Mutating an antibody Fv against a Hyphomicrobiales cupin protein

The target was a cupin domain-containing protein from Hyphomicrobiales.

Target sequence (residues cited without a prefix): MPRRDAGRSIALEEIKWRTWNDRIRGSVPGVSWGSLFTVEEAPGMGLVEIAPGCELPKHHHTPSEVYCVLRGTGTVRIYNKAHDLAPGTTVYIPSNSTHVTINTGDTPLLILYTFPHAAFAEVDYVIDA

Starting Fv (heavy H: and light L:, each numbered sequentially): VH: EVKLEESGGGLVQPGGSMKLSCAASGFNFKNYWFDWVRQSPEKGLEWVAEIVDLGDGDAIHYAESVKGRFTVSRDDSKSSVYLQMNSLRAEDTGIYYCSGVNFHYWGQGTLVTVSA VL: QVVLTQSPGIMSASPGEKVTITCSASSSVEKMYWFQQKPGTSPKLWIYSTSNLKSGVPARFRGSGSGTSYSLTISRMEAEDAATYYCQQEEDYIFTFGGGTKLEIK

The two are predicted to dock like this:
Amino acid sequence: MPRRDAGRSIALEEIKWRTWNDRIRGSVPGVSWGSLFTVEEAPGMGLVEIAPGCELPKHHHTPSEVYCVLRGTGTVRIYNKAHDLAPGTTVYIPSNSTHVTINTGDTPLLILYTFPHAAFAEVDYVIDA
Amino acid sequence: EVKLEESGGGLVQPGGSMKLSCAASGFNFKNYWFDWVRQSPEKGLEWVAEIVDLGDGDAIHYAESVKGRFTVSRDDSKSSVYLQMNSLRAEDTGIYYCSGVNFHYWGQGTLVTVSA
Amino acid sequence: QVVLTQSPGIMSASPGEKVTITCSASSSVEKMYWFQQKPGTSPKLWIYSTSNLKSGVPARFRGSGSGTSYSLTISRMEAEDAATYYCQQEEDYIFTFGGGTKLEIK
Repeated sequence: MPRRDAGRSIALEEIKWRTWNDRIRGSVPGVSWGSLFTVEEAPGMGLVEIAPGCELPKHHHTPSEVYCVLRGTGTVRIYNKAHDLAPGTTVYIPSNSTHVTINTGDTPLLILYTFPHAAFAEVDYVIDA
Repeated sequence: EVKLEESGGGLVQPGGSMKLSCAASGFNFKNYWFDWVRQSPEKGLEWVAEIVDLGDGDAIHYAESVKGRFTVSRDDSKSSVYLQMNSLRAEDTGIYYCSGVNFHYWGQGTLVTVSA
Repeated sequence: QVVLTQSPGIMSASPGEKVTITCSASSSVEKMYWFQQKPGTSPKLWIYSTSNLKSGVPARFRGSGSGTSYSLTISRMEAEDAATYYCQQEEDYIFTFGGGTKLEIK
């Protein structure tokens, strides 16, 4: 009998948080992230947390992305338009669109980010100058 | 922690020119975008211009009332935003504010008086 | 260009009174922003994206509305709420402000 994949679950307490790094600057102050599901197994999902007054620097990537804000407030600029972030806000980030996410609040900004399912793709974050 | 400080205001005659500066500190300037907003007793708050660094150039927008007369620019190496104002009119009189990141941050403003 | 009309232009309220300031748009807008300004100071973002309070804004403030009709409400007026309030919107990268509402304490 073939064994069926029964799925899996991940609690927030189980997240392995990493410092967010870019290829130009190394570790980015006040930004942590953790993977939930990879794009190979599911729609890719992870969490990013941005400390007050910090930002996830300007970048782009080929896969489109959706944010869902879990906690905190801030703003994301996608190309030339700013979008406000508050708990429950969802944001669509088109393919290859330069975006920067800034915590303009006084509490941590926690965002669930997602990418489309892909057979072999790793999301390549291209850091913009 | 984030600080914006305008300078360059003063008295100028109609038809004259003036350049305003906005010095920014306390953040990574190149990741941020900026707007100029002016205020007068007659018109209240009036948005003037926006500049956004896209990575491969700038996106710039102007209010219709200043288009063709005002030029916004930025210099990342000096962490500064500029507003070049030409062909000034009496109705351009007001306090000019530099604002950043979708109006979350504001400077104290600089007064521009356009009077004969 | 979207014209924002605020009402009233000036009002007074006693401590504890409910206050409502309105902002009418000349055409439908997706979101409304509110700024508070006290004499001799810069405007402060107060409410963004129609209903979200900026960090540090007291919970007695509320923003609401859609389409062409938006409002800022204070459930119980306090002396520190006396200020001028401006609404603002963006359409096609052009920002416009309302004329302001001066709120005074009685």

All structures and mutation effects here were predicted computationally, not measured.

Trial 1 changed H:Asp53 to Phe and H:Leu54 to Glu. The aspartate had bonded to target Lys58 and Arg77, and the leucine lay against Tyr79 and Asn80. Predicted binding was essentially unchanged. The ring packed against Lys58, Arg77, Tyr79 and Thr98, perhaps offsetting a lost salt bridge, while the glutamate found no lasting partner.

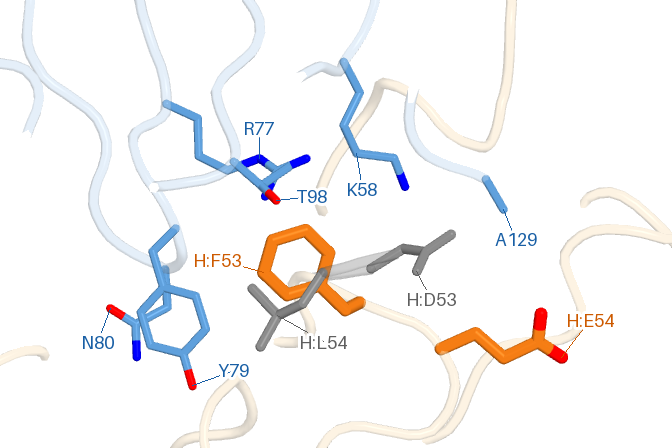
H:Asp53 to Phe and H:Leu54 to Glu near Lys58, Arg77 and Tyr79, with old side chains gray, new ones orange and target residues blue. Each close-up shows one of several predicted models, with close polar atoms joined by dashes; the description keeps to bonds found in a majority of the models.

Trial 2, again from the starting design, tried H:Asp53 to Glu and L:Ser49 to Arg, at contacts with Lys58 and Asp84 respectively. The pair was computed to be neutral. Glutamate preserved the salt bridge and arginine still met Asp84, so the interface probably changed little.

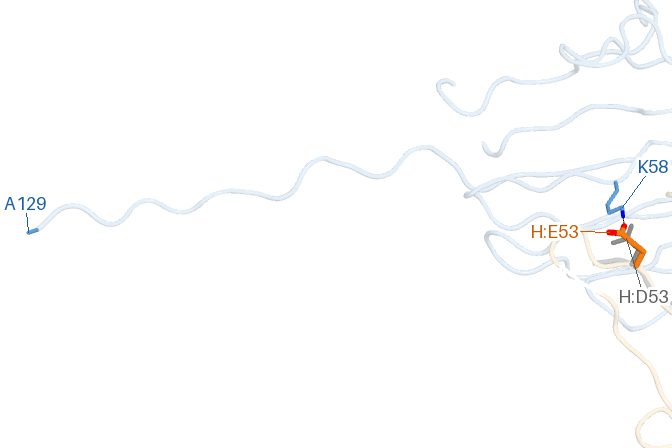
H:Asp53 to Glu beside Lys58 and Ala129.

Trial 3 combined H:Lys30 to Asn and L:Tyr93 to Gly, replacing hydrogen-bond partners of Lys58 and Asn80. Predicted binding held steady. The Lys58 bond survived, being made through the binder's backbone, and the lost tyrosine contact appeared dispensable.

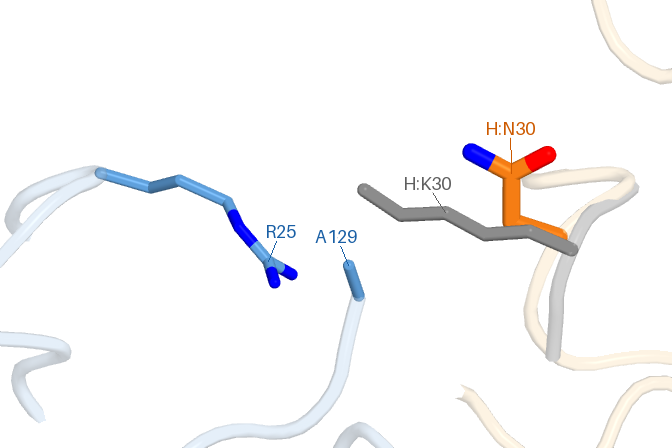
H:Lys30 to Asn near Arg25 and Ala129.

Trial 4 made H:Asn31 to Ile, L:Glu90 to Tyr and L:Tyr93 to Gly. The asparagine had hydrogen-bonded to Glu55 and the Lys58 backbone, the glutamate paired with Lys81, and the tyrosine met Asn80. The predicted loss was large. No reliable pose emerged, leaving the cause unclear.

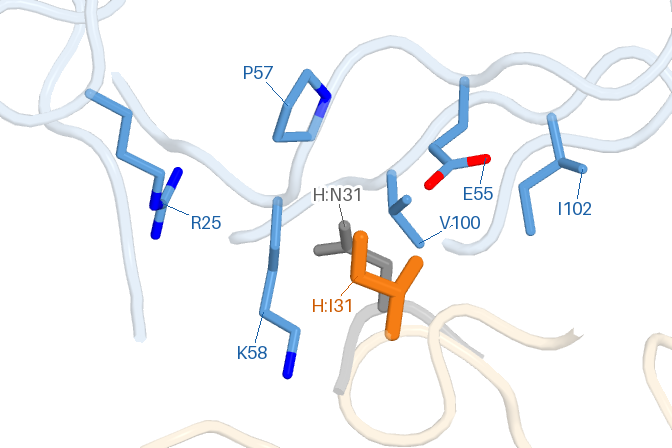
H:Asn31 to Ile among Glu55, Lys58 and Val100.

Trial 5 repeated H:Asn31 to Ile and L:Tyr93 to Gly, sparing the partner of Lys81. This too was a far poorer predicted binder, without a dependable pose. Since the glycine had been tolerated earlier, the likely culprit was isoleucine, whose side chain cannot hydrogen-bond.

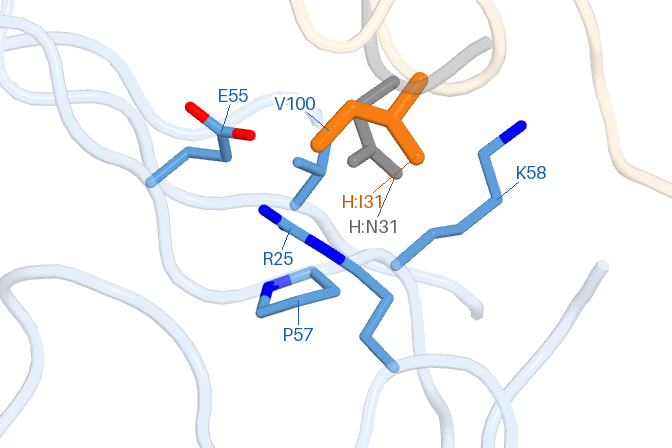
H:Asn31 to Ile beside Glu55, Pro57 and Lys58.

Trial 6 paired H:Asn28 to Arg with H:Trp33 to Phe. The asparagine had grazed Arg25 and Glu55, while the tryptophan spanned Thr75, Arg77, Ala82 and Ile102. Predicted binding was sharply reduced, and the Fv could not be placed with confidence. A smaller ring may have underfilled that patch, or the arginine may have repelled Arg25.

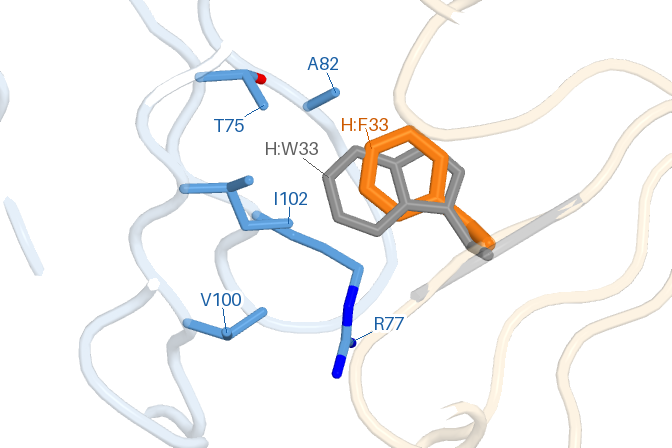
H:Trp33 to Phe facing Thr75, Arg77, Ala82 and Ile102.

Trial 7 introduced H:Asn28 to Tyr, near Arg25, and L:Tyr48 to Phe, a framework position against Thr73 and Asp84. Together they were predicted to stabilize the complex, and this design became the current lead. H:Tyr28 packed against Arg25, L:Phe48 kept both contacts, and H:Lys30 reached Ala129. The added packing plausibly helped, though neither mutation was tested alone.

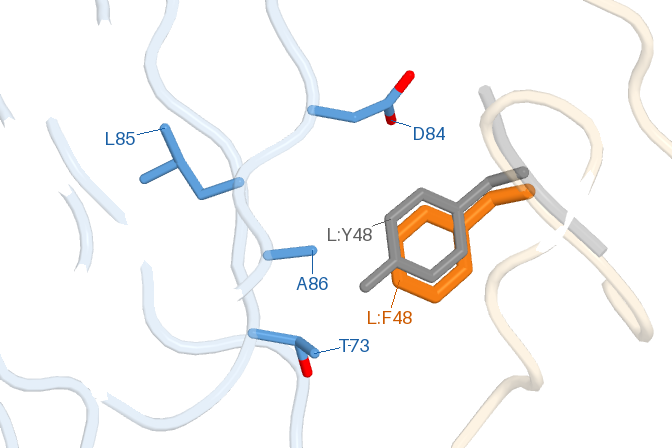
L:Tyr48 to Phe beside Thr73 and Asp84.

Trial 8 added H:Asn31 to Asp, at the bonds to Glu55 and Lys58, and H:Val52 to Asp, where valine rested on Arg77. Predicted binding improved, and both were carried forward. H:Asp31 kept the Lys58 backbone bond and paired with Arg25, while H:Asp52 formed a salt bridge with Arg77 and H:Asp56 another with Lys58. Matching these basic residues apparently outweighed placing H:Asp31 near the like-charged Glu55.

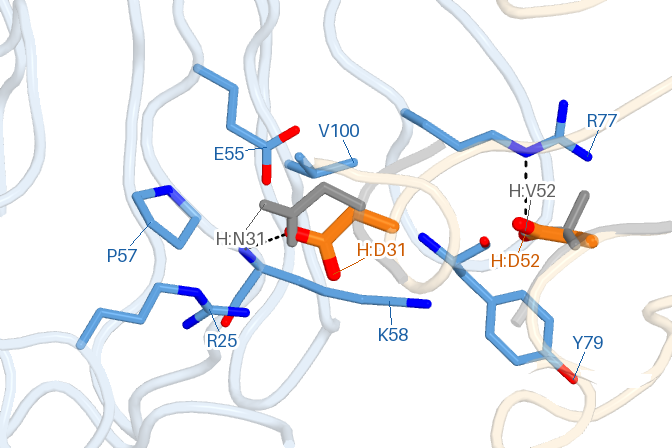
H:Asn31 to Asp and H:Val52 to Asp with Arg25, Glu55, Lys58 and Arg77.

Trial 9 tested H:Lys30 to Trp, at the Ala129 contact, and H:Asp31 to Glu, at the Arg25 and Lys58 contacts. The combination was computed to be unfavorable. Glutamate retained those partners, but tryptophan let go of Ala129, and H:Asp56 lost Lys58, Tyr79 and Thr98. The bulkier side chains may have shifted the neighboring loop.

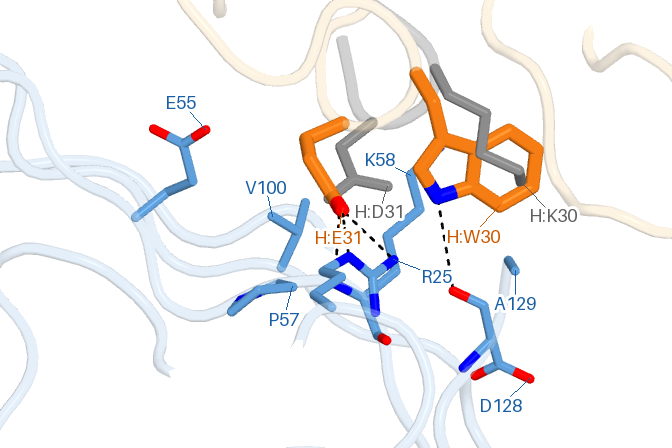
H:Lys30 to Trp and H:Asp31 to Glu near Arg25, Lys58 and Ala129.

Trial 10 changed H:Trp33 to Leu, on the patch around Thr75 and Ile102, and L:Ser55 to Lys, at a hydrogen bond to Asp106. A large predicted loss followed. Lysine gained a salt bridge with Asp106, but leucine reached only Arg77. As in trial 6, the broad indole ring was probably missed.

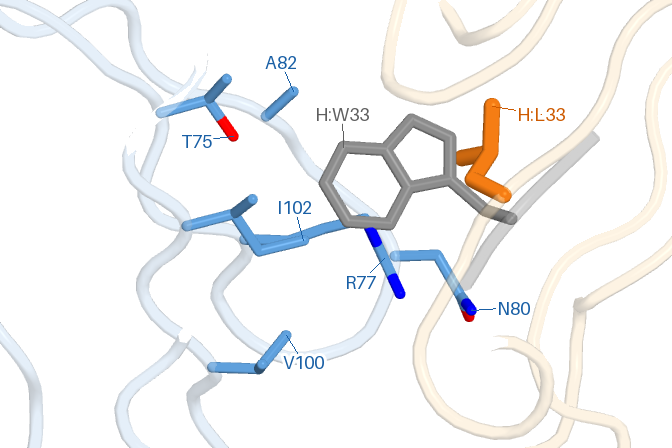
H:Trp33 to Leu facing Thr75, Arg77 and Ile102.

Trial 11 brought H:Tyr32 to Phe, L:Ser49 to Asn and L:Tyr93 to Lys, at contacts with Ile102, Asp84 and Asn80 respectively. The result was a better predicted binder and became the current lead. Phenylalanine stayed on Ile102, while the asparagine and lysine bonded to the backbones of Asp84 and Asn80. H:Val101 also gained Thr75 and Thr104. These additions may have outweighed the lysine's closeness to Arg77.

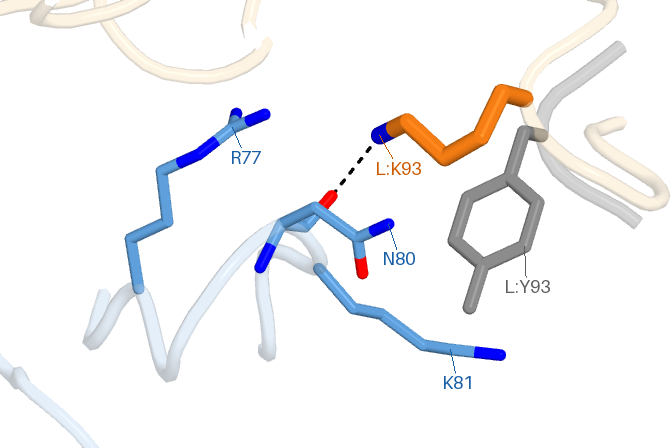
L:Tyr93 to Lys near Arg77, Asn80 and Lys81.

Trial 12 reverted H:Tyr28 to Asn, H:Asp52 to Val and L:Phe48 to Tyr, whose partners had included Arg25, Arg77 and Ala86 respectively. This was predicted to destabilize the complex greatly. The asparagine only brushed Arg25, valine touched Arg77 without a salt bridge, and tyrosine held only Asp84. The earlier mutations thus seemed to matter, at least as a group.

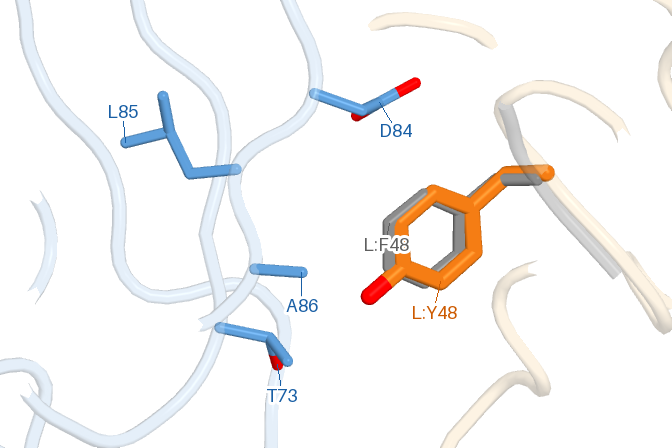
L:Phe48 to Tyr beside Thr73, Asp84 and Ala86.

Trial 13 made H:Tyr105 to Asp and L:Phe48 to Glu. The tyrosine had rested on Thr104, and the phenylalanine on Thr73, Asp84 and Ala86. Predicted binding fell steeply, with no trustworthy pose. Trading rings for acids likely sacrificed packing and brought repulsion from Asp84.

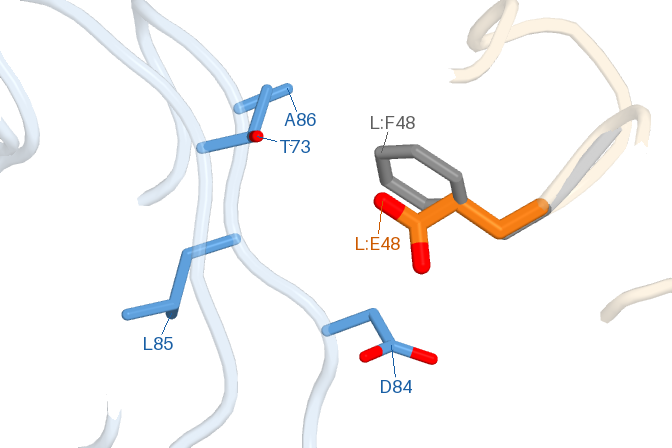
L:Phe48 to Glu, laid onto the earlier design's pose, near Thr73, Asp84 and Ala86.

Trial 14 combined H:Asp31 to Ile with L:Asn49 to Ser, replacing side chains bonded to the backbones of Lys58 and Asp84. It was computed to be strongly unfavorable. Isoleucine still packed against Glu55 and Val100, but both bonds vanished, again suggesting that heavy position 31 needed a polar group.

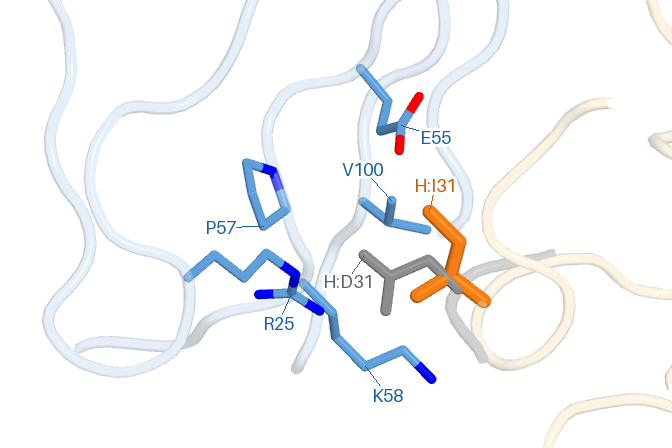
H:Asp31 to Ile among Glu55, Lys58 and Val100.

Trial 15 tried H:Asp52 to Arg, H:Tyr105 to Phe and L:Tyr33 to Asn, at contacts with Arg77, Thr104 and Asp84 respectively. Predicted binding was greatly reduced. Phenylalanine kept Thr104, but the arginine turned to the Asn80 backbone, the asparagine lost Asp84, and H:Trp33 slipped off Thr75 and Ile102. Charge reversal beside Arg77 was a plausible contributor.

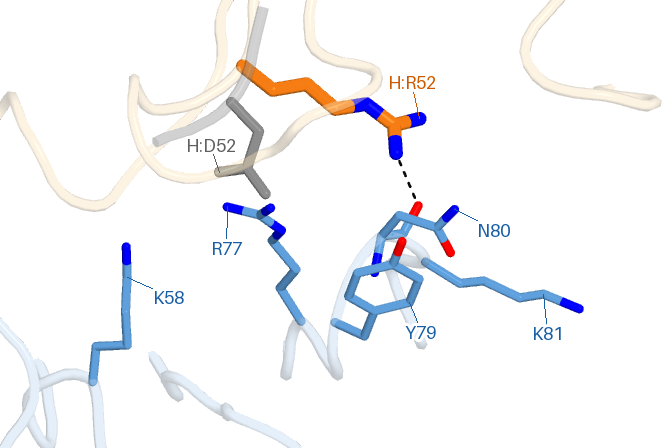
H:Asp52 to Arg near Lys58, Arg77 and Asn80.

Trial 16 changed H:Asp58 to Asn and L:Tyr33 to Lys, replacing hydrogen-bond partners of Asn80 and Asp84. Predicted binding stayed about level, and the current lead stood. The asparagine made only glancing contact, while lysine formed a salt bridge with Asp84 that perhaps compensated.

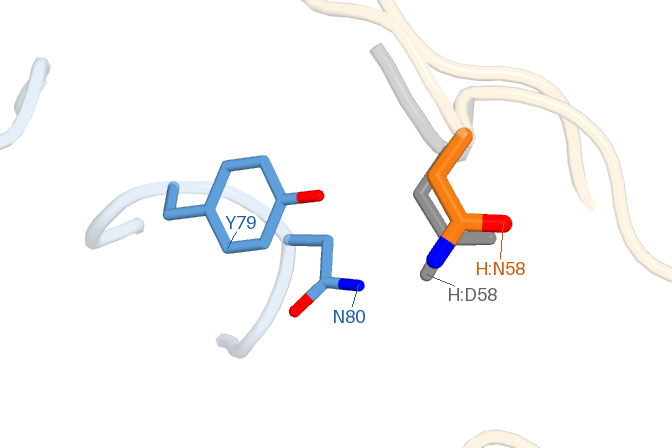
H:Asp58 to Asn beside Tyr79 and Asn80.

The best design came from trial 11 and was a far better predicted binder than the start, with a confidently modelled interface. It carried H:Tyr28, H:Asp31, H:Phe32, H:Asp52, L:Phe48, L:Asn49 and L:Lys93.

Final sequence: VH: EVKLEESGGGLVQPGGSMKLSCAASGFYFKDFWFDWVRQSPEKGLEWVAEIDDLGDGDAIHYAESVKGRFTVSRDDSKSSVYLQMNSLRAEDTGIYYCSGVNFHYWGQGTLVTVSA VL: QVVLTQSPGIMSASPGEKVTITCSASSSVEKMYWFQQKPGTSPKLWIFNTSNLKSGVPARFRGSGSGTSYSLTISRMEAEDAATYYCQQEEDKIFTFGGGTKLEIK

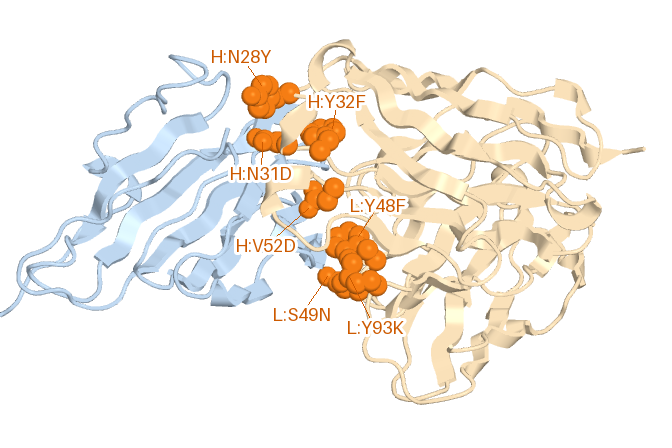
The final complex, with the target pale blue, the binder pale orange and side chains that differ from the start as orange spheres.

For this target, the predictions favored H:Trp33 across Thr75, Arg77, Ala82 and Ile102, a short polar side chain at heavy position 31 bonding to the Lys58 backbone, and acids such as H:Asp52 and H:Asp56 facing Arg77 and Lys58. They also favored aromatic packing from H:Tyr28 and L:Phe48, and polar partners for Asp84 at light positions 33 and 49. Heavy position 53 and light position 93 tolerated varied chemistry. Although mutations always came in groups, the predictions argued against shrinking H:Trp33, isoleucine at heavy position 31, positive charge at heavy position 52, and acids in place of L:Phe48 and H:Tyr105.